# Side-chain replacements in a minibinder against archaeal eIF2 gamma

A surface built from strands and loops poses a mixed chemical problem for a helical binder: exposed backbone groups need hydrogen-bond partners, nonpolar side chains need cover, and charged groups resist burial. Here that surface belongs to an archaeal protein containing the C-terminal domain of initiation factor eIF2 gamma.

Target sequence: MIGGSIVSGSFNVGDKVCVAPGRKIVQGKKVSWEPINTKIISLKGGGNDLESMHAGGLCGMATPLDPSITKADELSGQVVAREGELPPIWDEVELELTLLKEMVTGGGGSADPVRPLQPNEMLMVNAATATSVGVVSFVKGTNATLTLRLPICASKGGRITLSRRIGARWRLIGYATIM

Starting 94-residue minibinder: MSLFQRYVATGSLRDYDEAMEYYVDEVGKDVSVLAELGEQARASRKLRAYRFLLNLAAEVVEKGGLSDAQRRELLRIAQQVMDDMQDVMDALNQ

The predicted pose of the binder on its target:
């Protein structure tokens, strides 16, 4: 049973689907991800069996997948799409940045200016479907490349938000478009 | 179509506030139902809702048409969403 939410479109029992970024594969120090192709055996929403589901809400989806693959957080941050509808999977993203002028702080005091991205800086990345942490591998002007610890499934032109760790909290510093 | 999408089309801050409240309420309705399914399933849905709200706020800022005050308030709300999201993530790592 795979738990998740439907971002767009609809699913029906019997649909062939792809789960991405999929299985985490560890070989020594190398980590890679393999999309999972499967089908929908049953759908559940709000504790009821359903024949179809649309975007919104939490759903449960039974598949012929091994329970050891589908348990716990192993599928956290996964996108399910019908066969052929999966957005690209990025373990490295090239971004067109828009940084805020100042970090948003609580209270009415002064705000800290947002400094430019630096090489090797760690940022939190939030896409609609996943949260990841990326390391800046290249930055020049409004262009940057981030190497992501958890691959994200997203379209070119998709938006992400970027946050910088300040003390114990993540602070929103801007957003970007995937190139 | 959500109230947020209508806000983007109309530029009304009032519609934005309604969309945020409606979306948070929809996520909250399922909390009691999912208590038996596991804390991680409920938390995962909250995280997805928060990520959706962050990206919608960025889209609204990018489209423009907001006064400086409206933009600051939207970004303040977005930072509150970030803070709430981090609290959920920290609780899961206990």
């Amino acid at each position: 049973m795979i738990g998740g939410s439907i971002v767009s479109g609809s699913f029906n029992v019997g649909d062939k689907v792809c789960v991405a970024p999929g299985r985490k594969i560890v070989q020594g120090k190398k980590v890679s991800w393999e999309p999972i192709n499967t089908k929908i055996i049953s759908l559940k929403g709000g504790g009821n069996d359903l024949e179809s589901m649309h975007a919104g809400g939490l759903c449960g989806m039974a598949t012929p997948l091994d329970p050891s693959i589908t348990k716990a957080d192993e599928l956290s941050g996964q996108v399910v799409a019908r066969e052929g509808e999966l957005p690209p999977i990025w373990d490295e993203v090239e971004l067109e940045l828009t940084l805020l002028k100042e970090m948003v702080t609580g209270g009415g005091g002064s705000a800290d200016p947002v400094r430019p991205l630096q090489p090797n800086e760690m940022l939190m990345v939030n896409a609609a479907t996943a949260t990841s942490v990326g390391v800046v591998s290249f930055v020049k002007g409004t262009n940057a490349t981030l190497t992501l610890r958890l691959p994200i499934c997203a379209s070119k032109g998709g938006r992400i938000t970027l946050s910088r760790r300040i003390g114990a909290r993540w602070r929103l510093i801007g957003y970007a478009t995937i190139m | 179509m959500s109230l947020f999408q209508r806000y983007v089309a109309t530029g009304s801050l009032r519609d934005y506030d309604e969309a945020m409240e409606y979306y948070v309420d929809e996520v909250g309705k399922d909390v009691s139902v999912l208590a038996e399914l596991g804390e991680q399933a409920r938390a995962s849905r909250k995280l997805r809702a928060y990520r959706f709200l962050l990206n919608l706020a960025a889209e609204v800022v990018e489209k423009g048409g907001l006064s400086d005050a409206q933009r600051r308030e939207l970004l303040r709300i977005a930072q509150q969403v970030m803070d709430d999201m981090q609290d959920v993530m920290d609780a899961l790592n206990q």

Every structure and binding outcome here comes from calculation, and none from experiment. Each round alters the parent sequence, the best design so far, and replacements are carried forward only where stated.

## A58V

Binder A58, in helix 4, rests against target Y175. Valine is predicted to be neutral. It meets the same ring, apparently reaching too little new surface to matter.

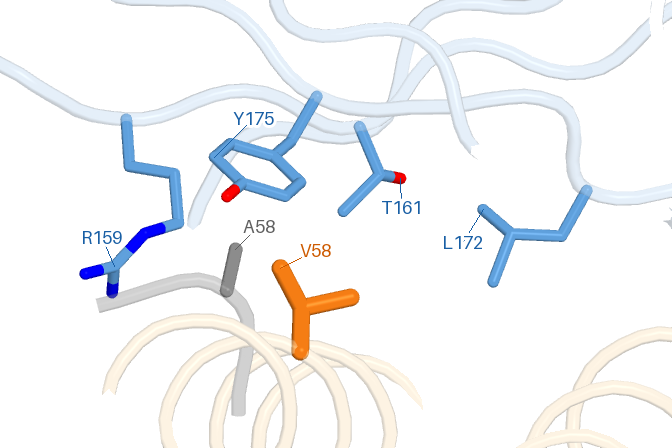
A58V, with the old side chain gray, the new one orange, and target R159, T161, L172 and Y175 blue. Here and below, any dashes link polar atoms that lie close in one sampled model; some don't hold up in repeat predictions, and the text doesn't count them.

## L75I and D90E

In binder helix 5, L75 contacts target L100, while D90 grazes target R169. The double replacement is predicted to bind better and becomes the parent sequence. The binder shifts, with I75 still against L100 and E90 brushing target A168 and R169. These similar contacts do not explain the gain, and neither replacement can be credited alone.

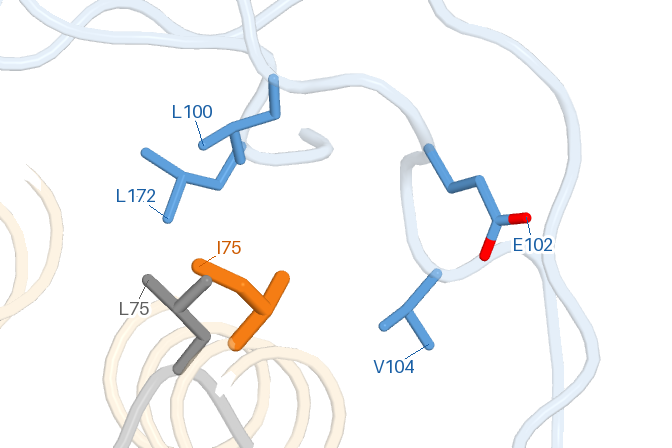
L75I beside target L100, E102, V104 and L172.

## Q86E

Binder Q86, in helix 5, lies against target R169 and W170 and hydrogen-bonds to the backbone of A168 and W170. The calculation disfavors glutamate. It forms salt bridges with target R165 and R169 but loses the A168 bond, suggesting that the amide's hydrogen-bond donor is worth more than added charge pairing.

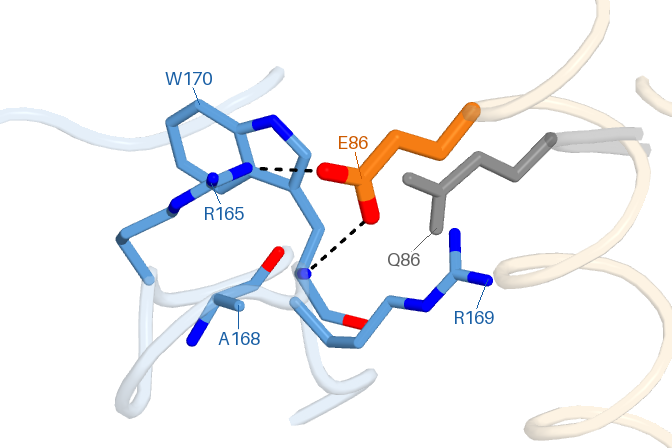
Q86E with target R165, A168, R169 and W170.

## A58M

This round puts methionine in place of binder A58, the neighbor of target Y175. It is predicted to boost binding and is kept. In an adjusted pose, M58 touches target L172 as well as Y175, and binder N55 bonds to the backbone of target N126. A long, flexible side chain probably reaches nonpolar surface that alanine and valine cannot.

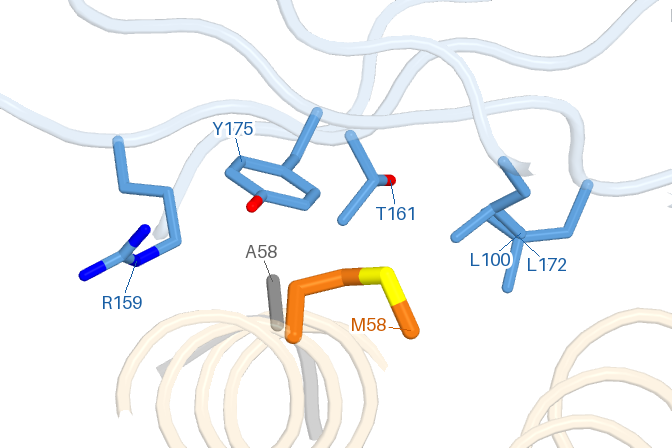
A58M among target L100, R159, T161, L172 and Y175.

## L34T and R51Y

Binder L34, in helix 3, has no persistent contact in the parent sequence, whereas R51, in helix 4, hydrogen-bonds to the backbone of target A127, A128 and T129. With both replaced, the design is predicted to bind far worse. T34 remains unengaged, and Y51 lies along target residues 128–131, bonding to T131 as the binder moves. Losing arginine's backbone bonds is a plausible cause, though the two effects are not separated.

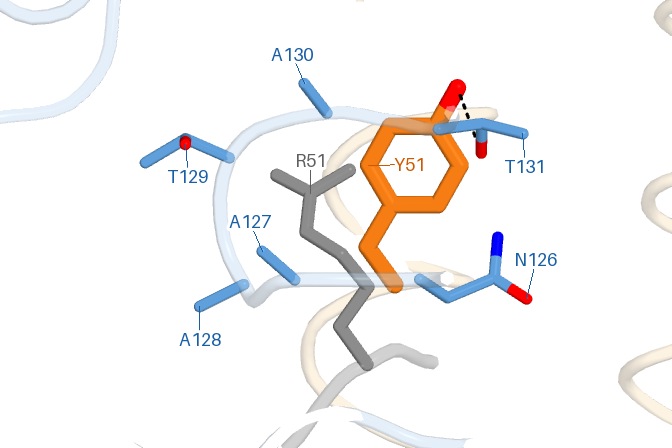
R51Y beside target residues N126 through T131.

## M82L

Binder M82, in helix 5, lightly contacts target M124, N126, S163, W170 and L172. Leucine leaves predicted binding about the same. It settles against target W170, R171 and L172, while the pose changes and binder R51 loses its bond to target T129, so gains and losses may cancel.

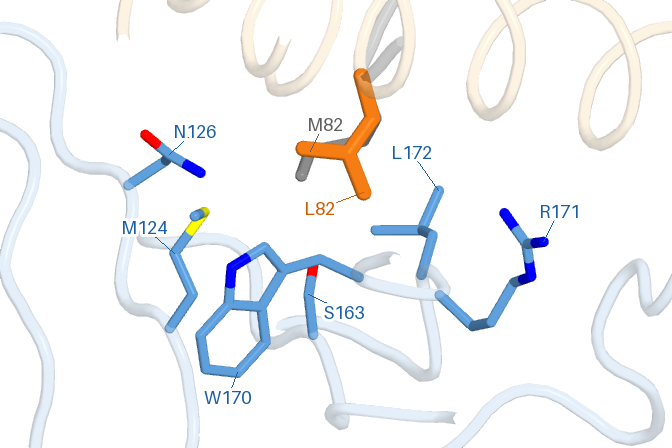
M82L with target M124, N126, S163, W170, R171 and L172.

## E59R

Binder E59, in helix 4, lies against target R159. Arginine is strongly favored by the calculation and enters the parent sequence. R59 still touches R159, despite their like charges. The binder repositions, however: its G11 and L13 form backbone hydrogen bonds with target I6, and L13 meets target S5. This added patch may explain the gain, which the local charges do not.

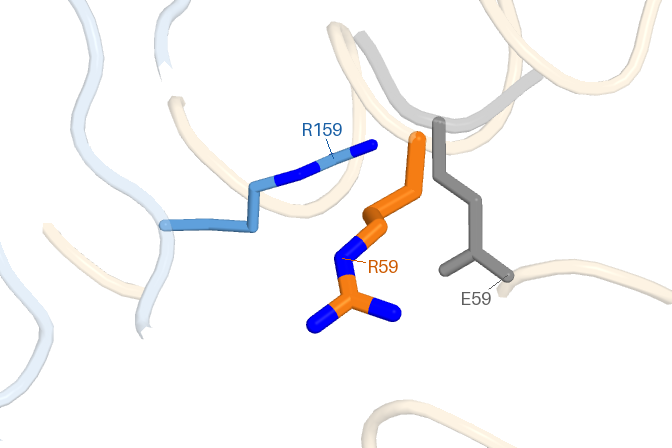
E59R next to target R159.

## M85F

In helix 5, binder M85 covers target N126 and T131. Phenylalanine is predicted to make little difference. The ring keeps both partners, suggesting that either large nonpolar group can serve.

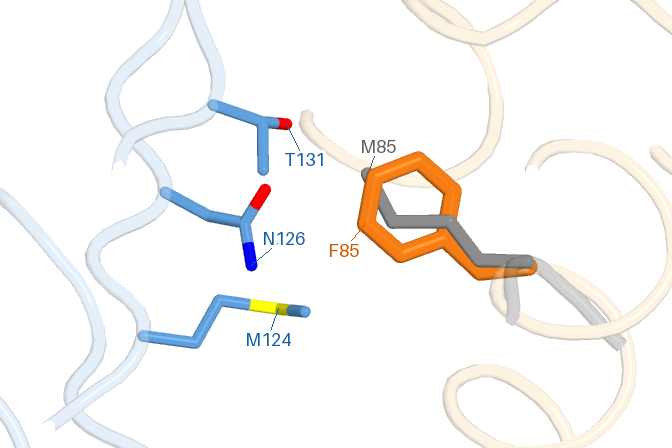
M85F with target M124, N126 and T131.

## M89T

One turn further along, binder M89 touches target M124 and T131. The replacement is predicted to be neutral. Threonine makes no lasting contact, so the methionine's packing appears dispensable.

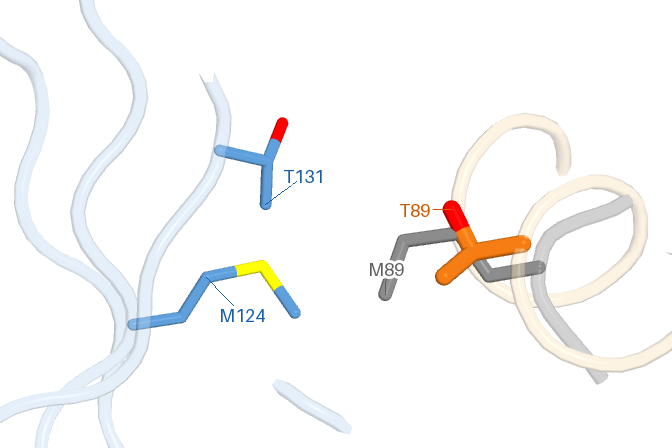
M89T near target M124 and T131.

## D87T

Binder D87, also in helix 5, forms a salt bridge with target R169. The calculation neither favors nor disfavors threonine. The bridge disappears, perhaps at little cost because binder D83 also pairs with that arginine.

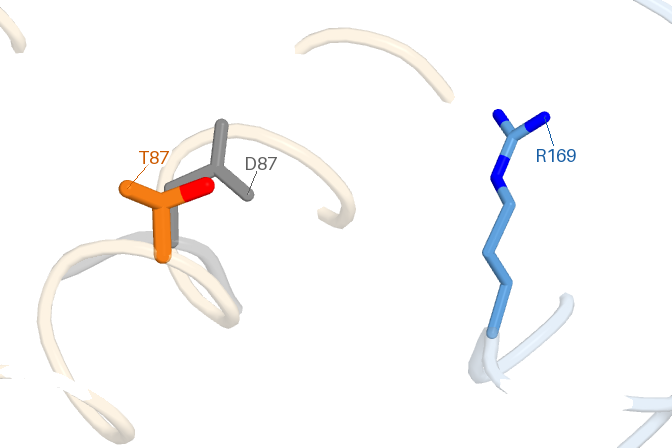
D87T beside target R169.

## R14T

Binder R14, in helix 2, leans on target S8. Predicted binding is essentially unchanged with threonine. Its hydrogen bond to S8 may compensate for the lost packing.

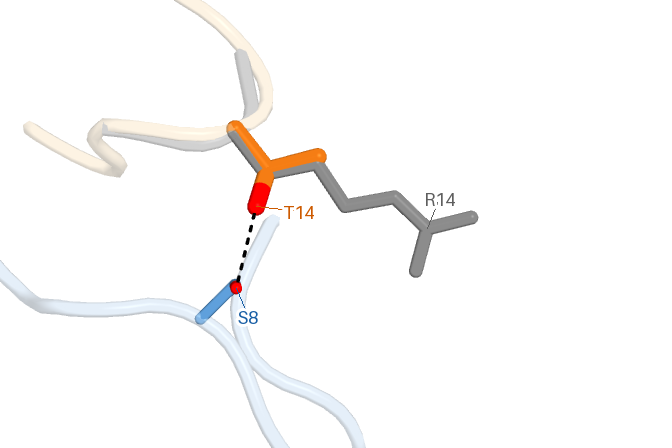
R14T next to target S8.

## L13I and I75L

Binder L13, in helix 2, contacts target S5 and T129 and shares a backbone hydrogen bond with I6; binder I75 touches target L100. Together, the replacements are predicted to be neutral. I13 loses the packing but keeps the backbone bond, and L75 still meets L100. The main chain may therefore matter more than the side chain at position 13.

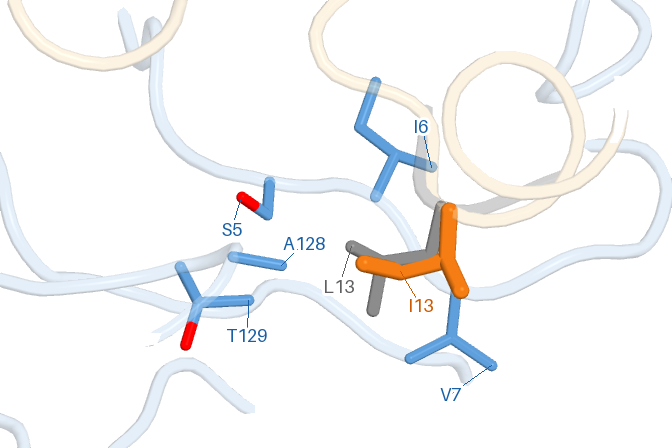
L13I with target S5, I6, V7, A128 and T129.

## R6L

From helix 1, binder R6 hydrogen-bonds to the backbone of target G56. Leucine is predicted to diminish binding sharply. It finds no stable partner, and the displaced binder loses the G11 and L13 bonds to target I6. Arginine's long, polar side chain probably helps hold this region in place.

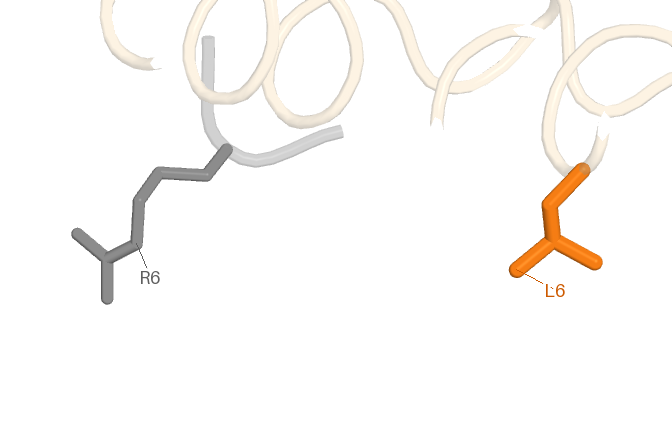
R6L, with the old binder overlaid on the new pose and no target residue near enough to draw.

## N55D

Binder N55, in helix 4, bonds to the backbone of target N126 and touches T161. The aspartate variant is predicted to bind about equally well. D55 contacts target R159 instead, while binder R51 gains a hydrogen bond to target T131, possibly offsetting the loss.

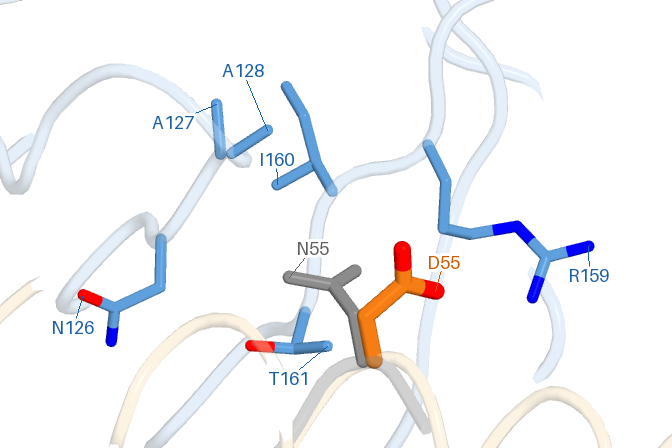
N55D with target N126, A127, A128, R159, I160 and T161.

## E62I

Binder E62, in helix 4, forms a salt bridge with target R159 and rests on Y175. Isoleucine is neutral in the calculation. It lies against both residues, so nonpolar contact seems able to substitute for the charge pair.

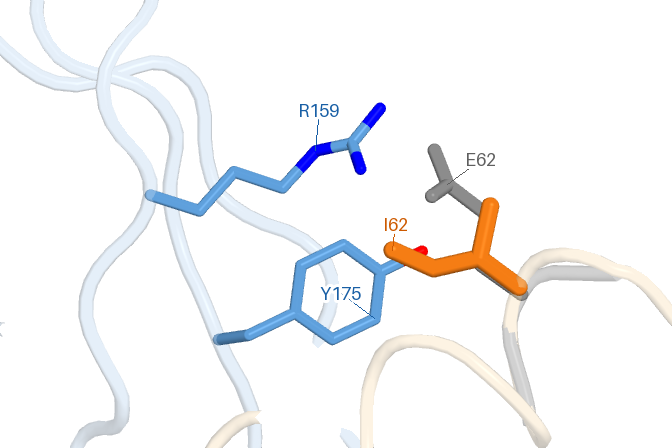
E62I beside target R159 and Y175.

## Y16F

Binder Y16, in helix 2, sits against target A128. Removing its hydroxyl is predicted to be highly deleterious. F16 has no sustained contact, and the binder loses its bonds to target I6, instead bringing A35 and L37 to target V80 and Q78. The hydroxyl may support the parent pose, although the tyrosine's packing contact does not reveal how.

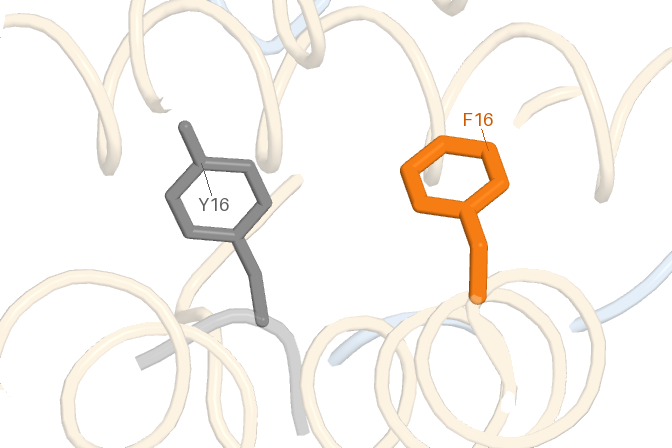
Y16F, with the old binder superimposed on the new pose and no target residue within drawing range.

## D83A

Binder D83, in helix 5, forms salt bridges with target R169 and R171, and its backbone bonds to R169. The alanine variant is predicted to bind worse. Only the backbone bond survives, and the altered pose also gives up the bonds to target I6. The carboxylate probably secures the helix against the arginine pair.

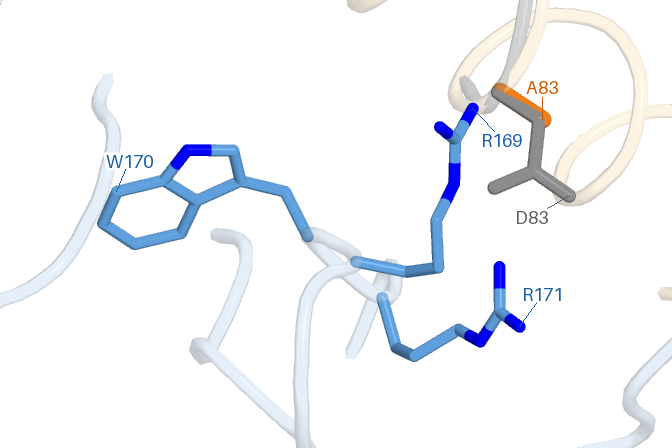
D83A with target R169, W170 and R171.

## G11L and R59I

Binder G11, in a loop, shares a backbone hydrogen bond with target I6, and binder R59 touches target R159. The calculation strongly disfavors this pair of replacements. I59 still meets R159, but L11 is disengaged and binder L13 loses its contacts as the pose changes. The loop may need glycine's small size or flexibility, though removing R59 could also be responsible.

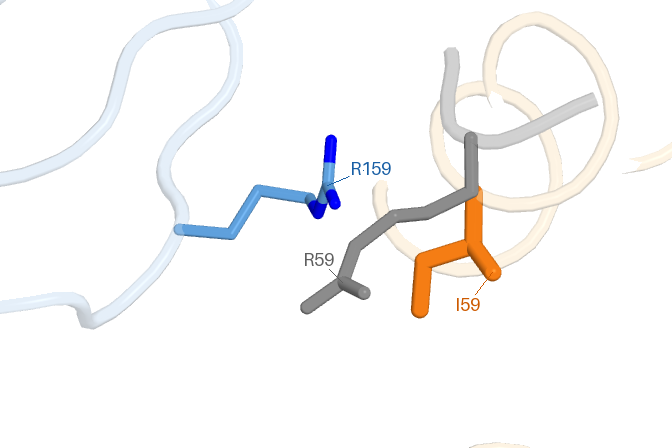
R59I next to target R159.

## The design with A58M, E59R, L75I and D90E

The best design overall carries these four replacements and is predicted to bind far better than the start, with a confidently modelled interface.

Final sequence: MSLFQRYVATGSLRDYDEAMEYYVDEVGKDVSVLAELGEQARASRKLRAYRFLLNLAMRVVEKGGLSDAQRRELIRIAQQVMDDMQDVMEALNQ

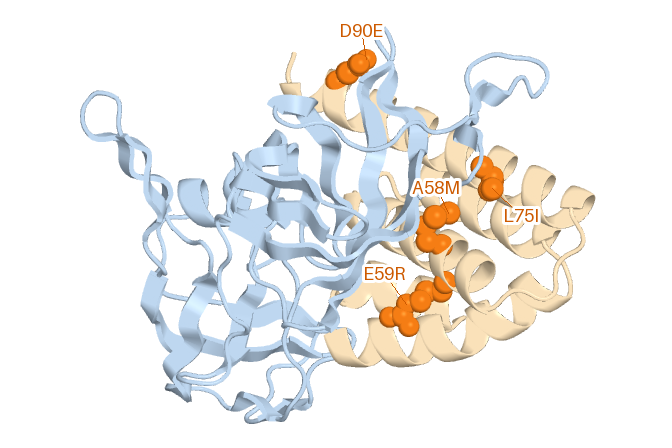
The final complex, with the target pale blue, the binder pale orange, and side chains that differ from the start as orange spheres.

The predictions favor a binder that hydrogen-bonds to the target's backbone. Binder Q86 supplies an amide for target A168 and W170, and R6 reaches target G56. Arginine at 51 and glycine at 11 also appear useful, though each is replaced only alongside another residue. Binder Q79 bonds to the backbone of target W170 and L172 but remains untested.

Around these bonds, the calculation prefers a long nonpolar side chain at binder position 58 for target L172 and Y175, and a carboxylate at 83 for target R169 and R171. It also prefers tyrosine at 16 and arginine at 59, apparently through a pose that pairs binder G11 and L13 with target I6. Binder positions 13, 14, 55, 62, 82, 85, 87 and 89 tolerate the replacements tried.

The predictions argue against stripping the polar groups from binder positions 6, 16 and 83, and against choosing residues by charge alone: even beside target arginines, glutamate is disfavored relative to glutamine at 86 and arginine at 59.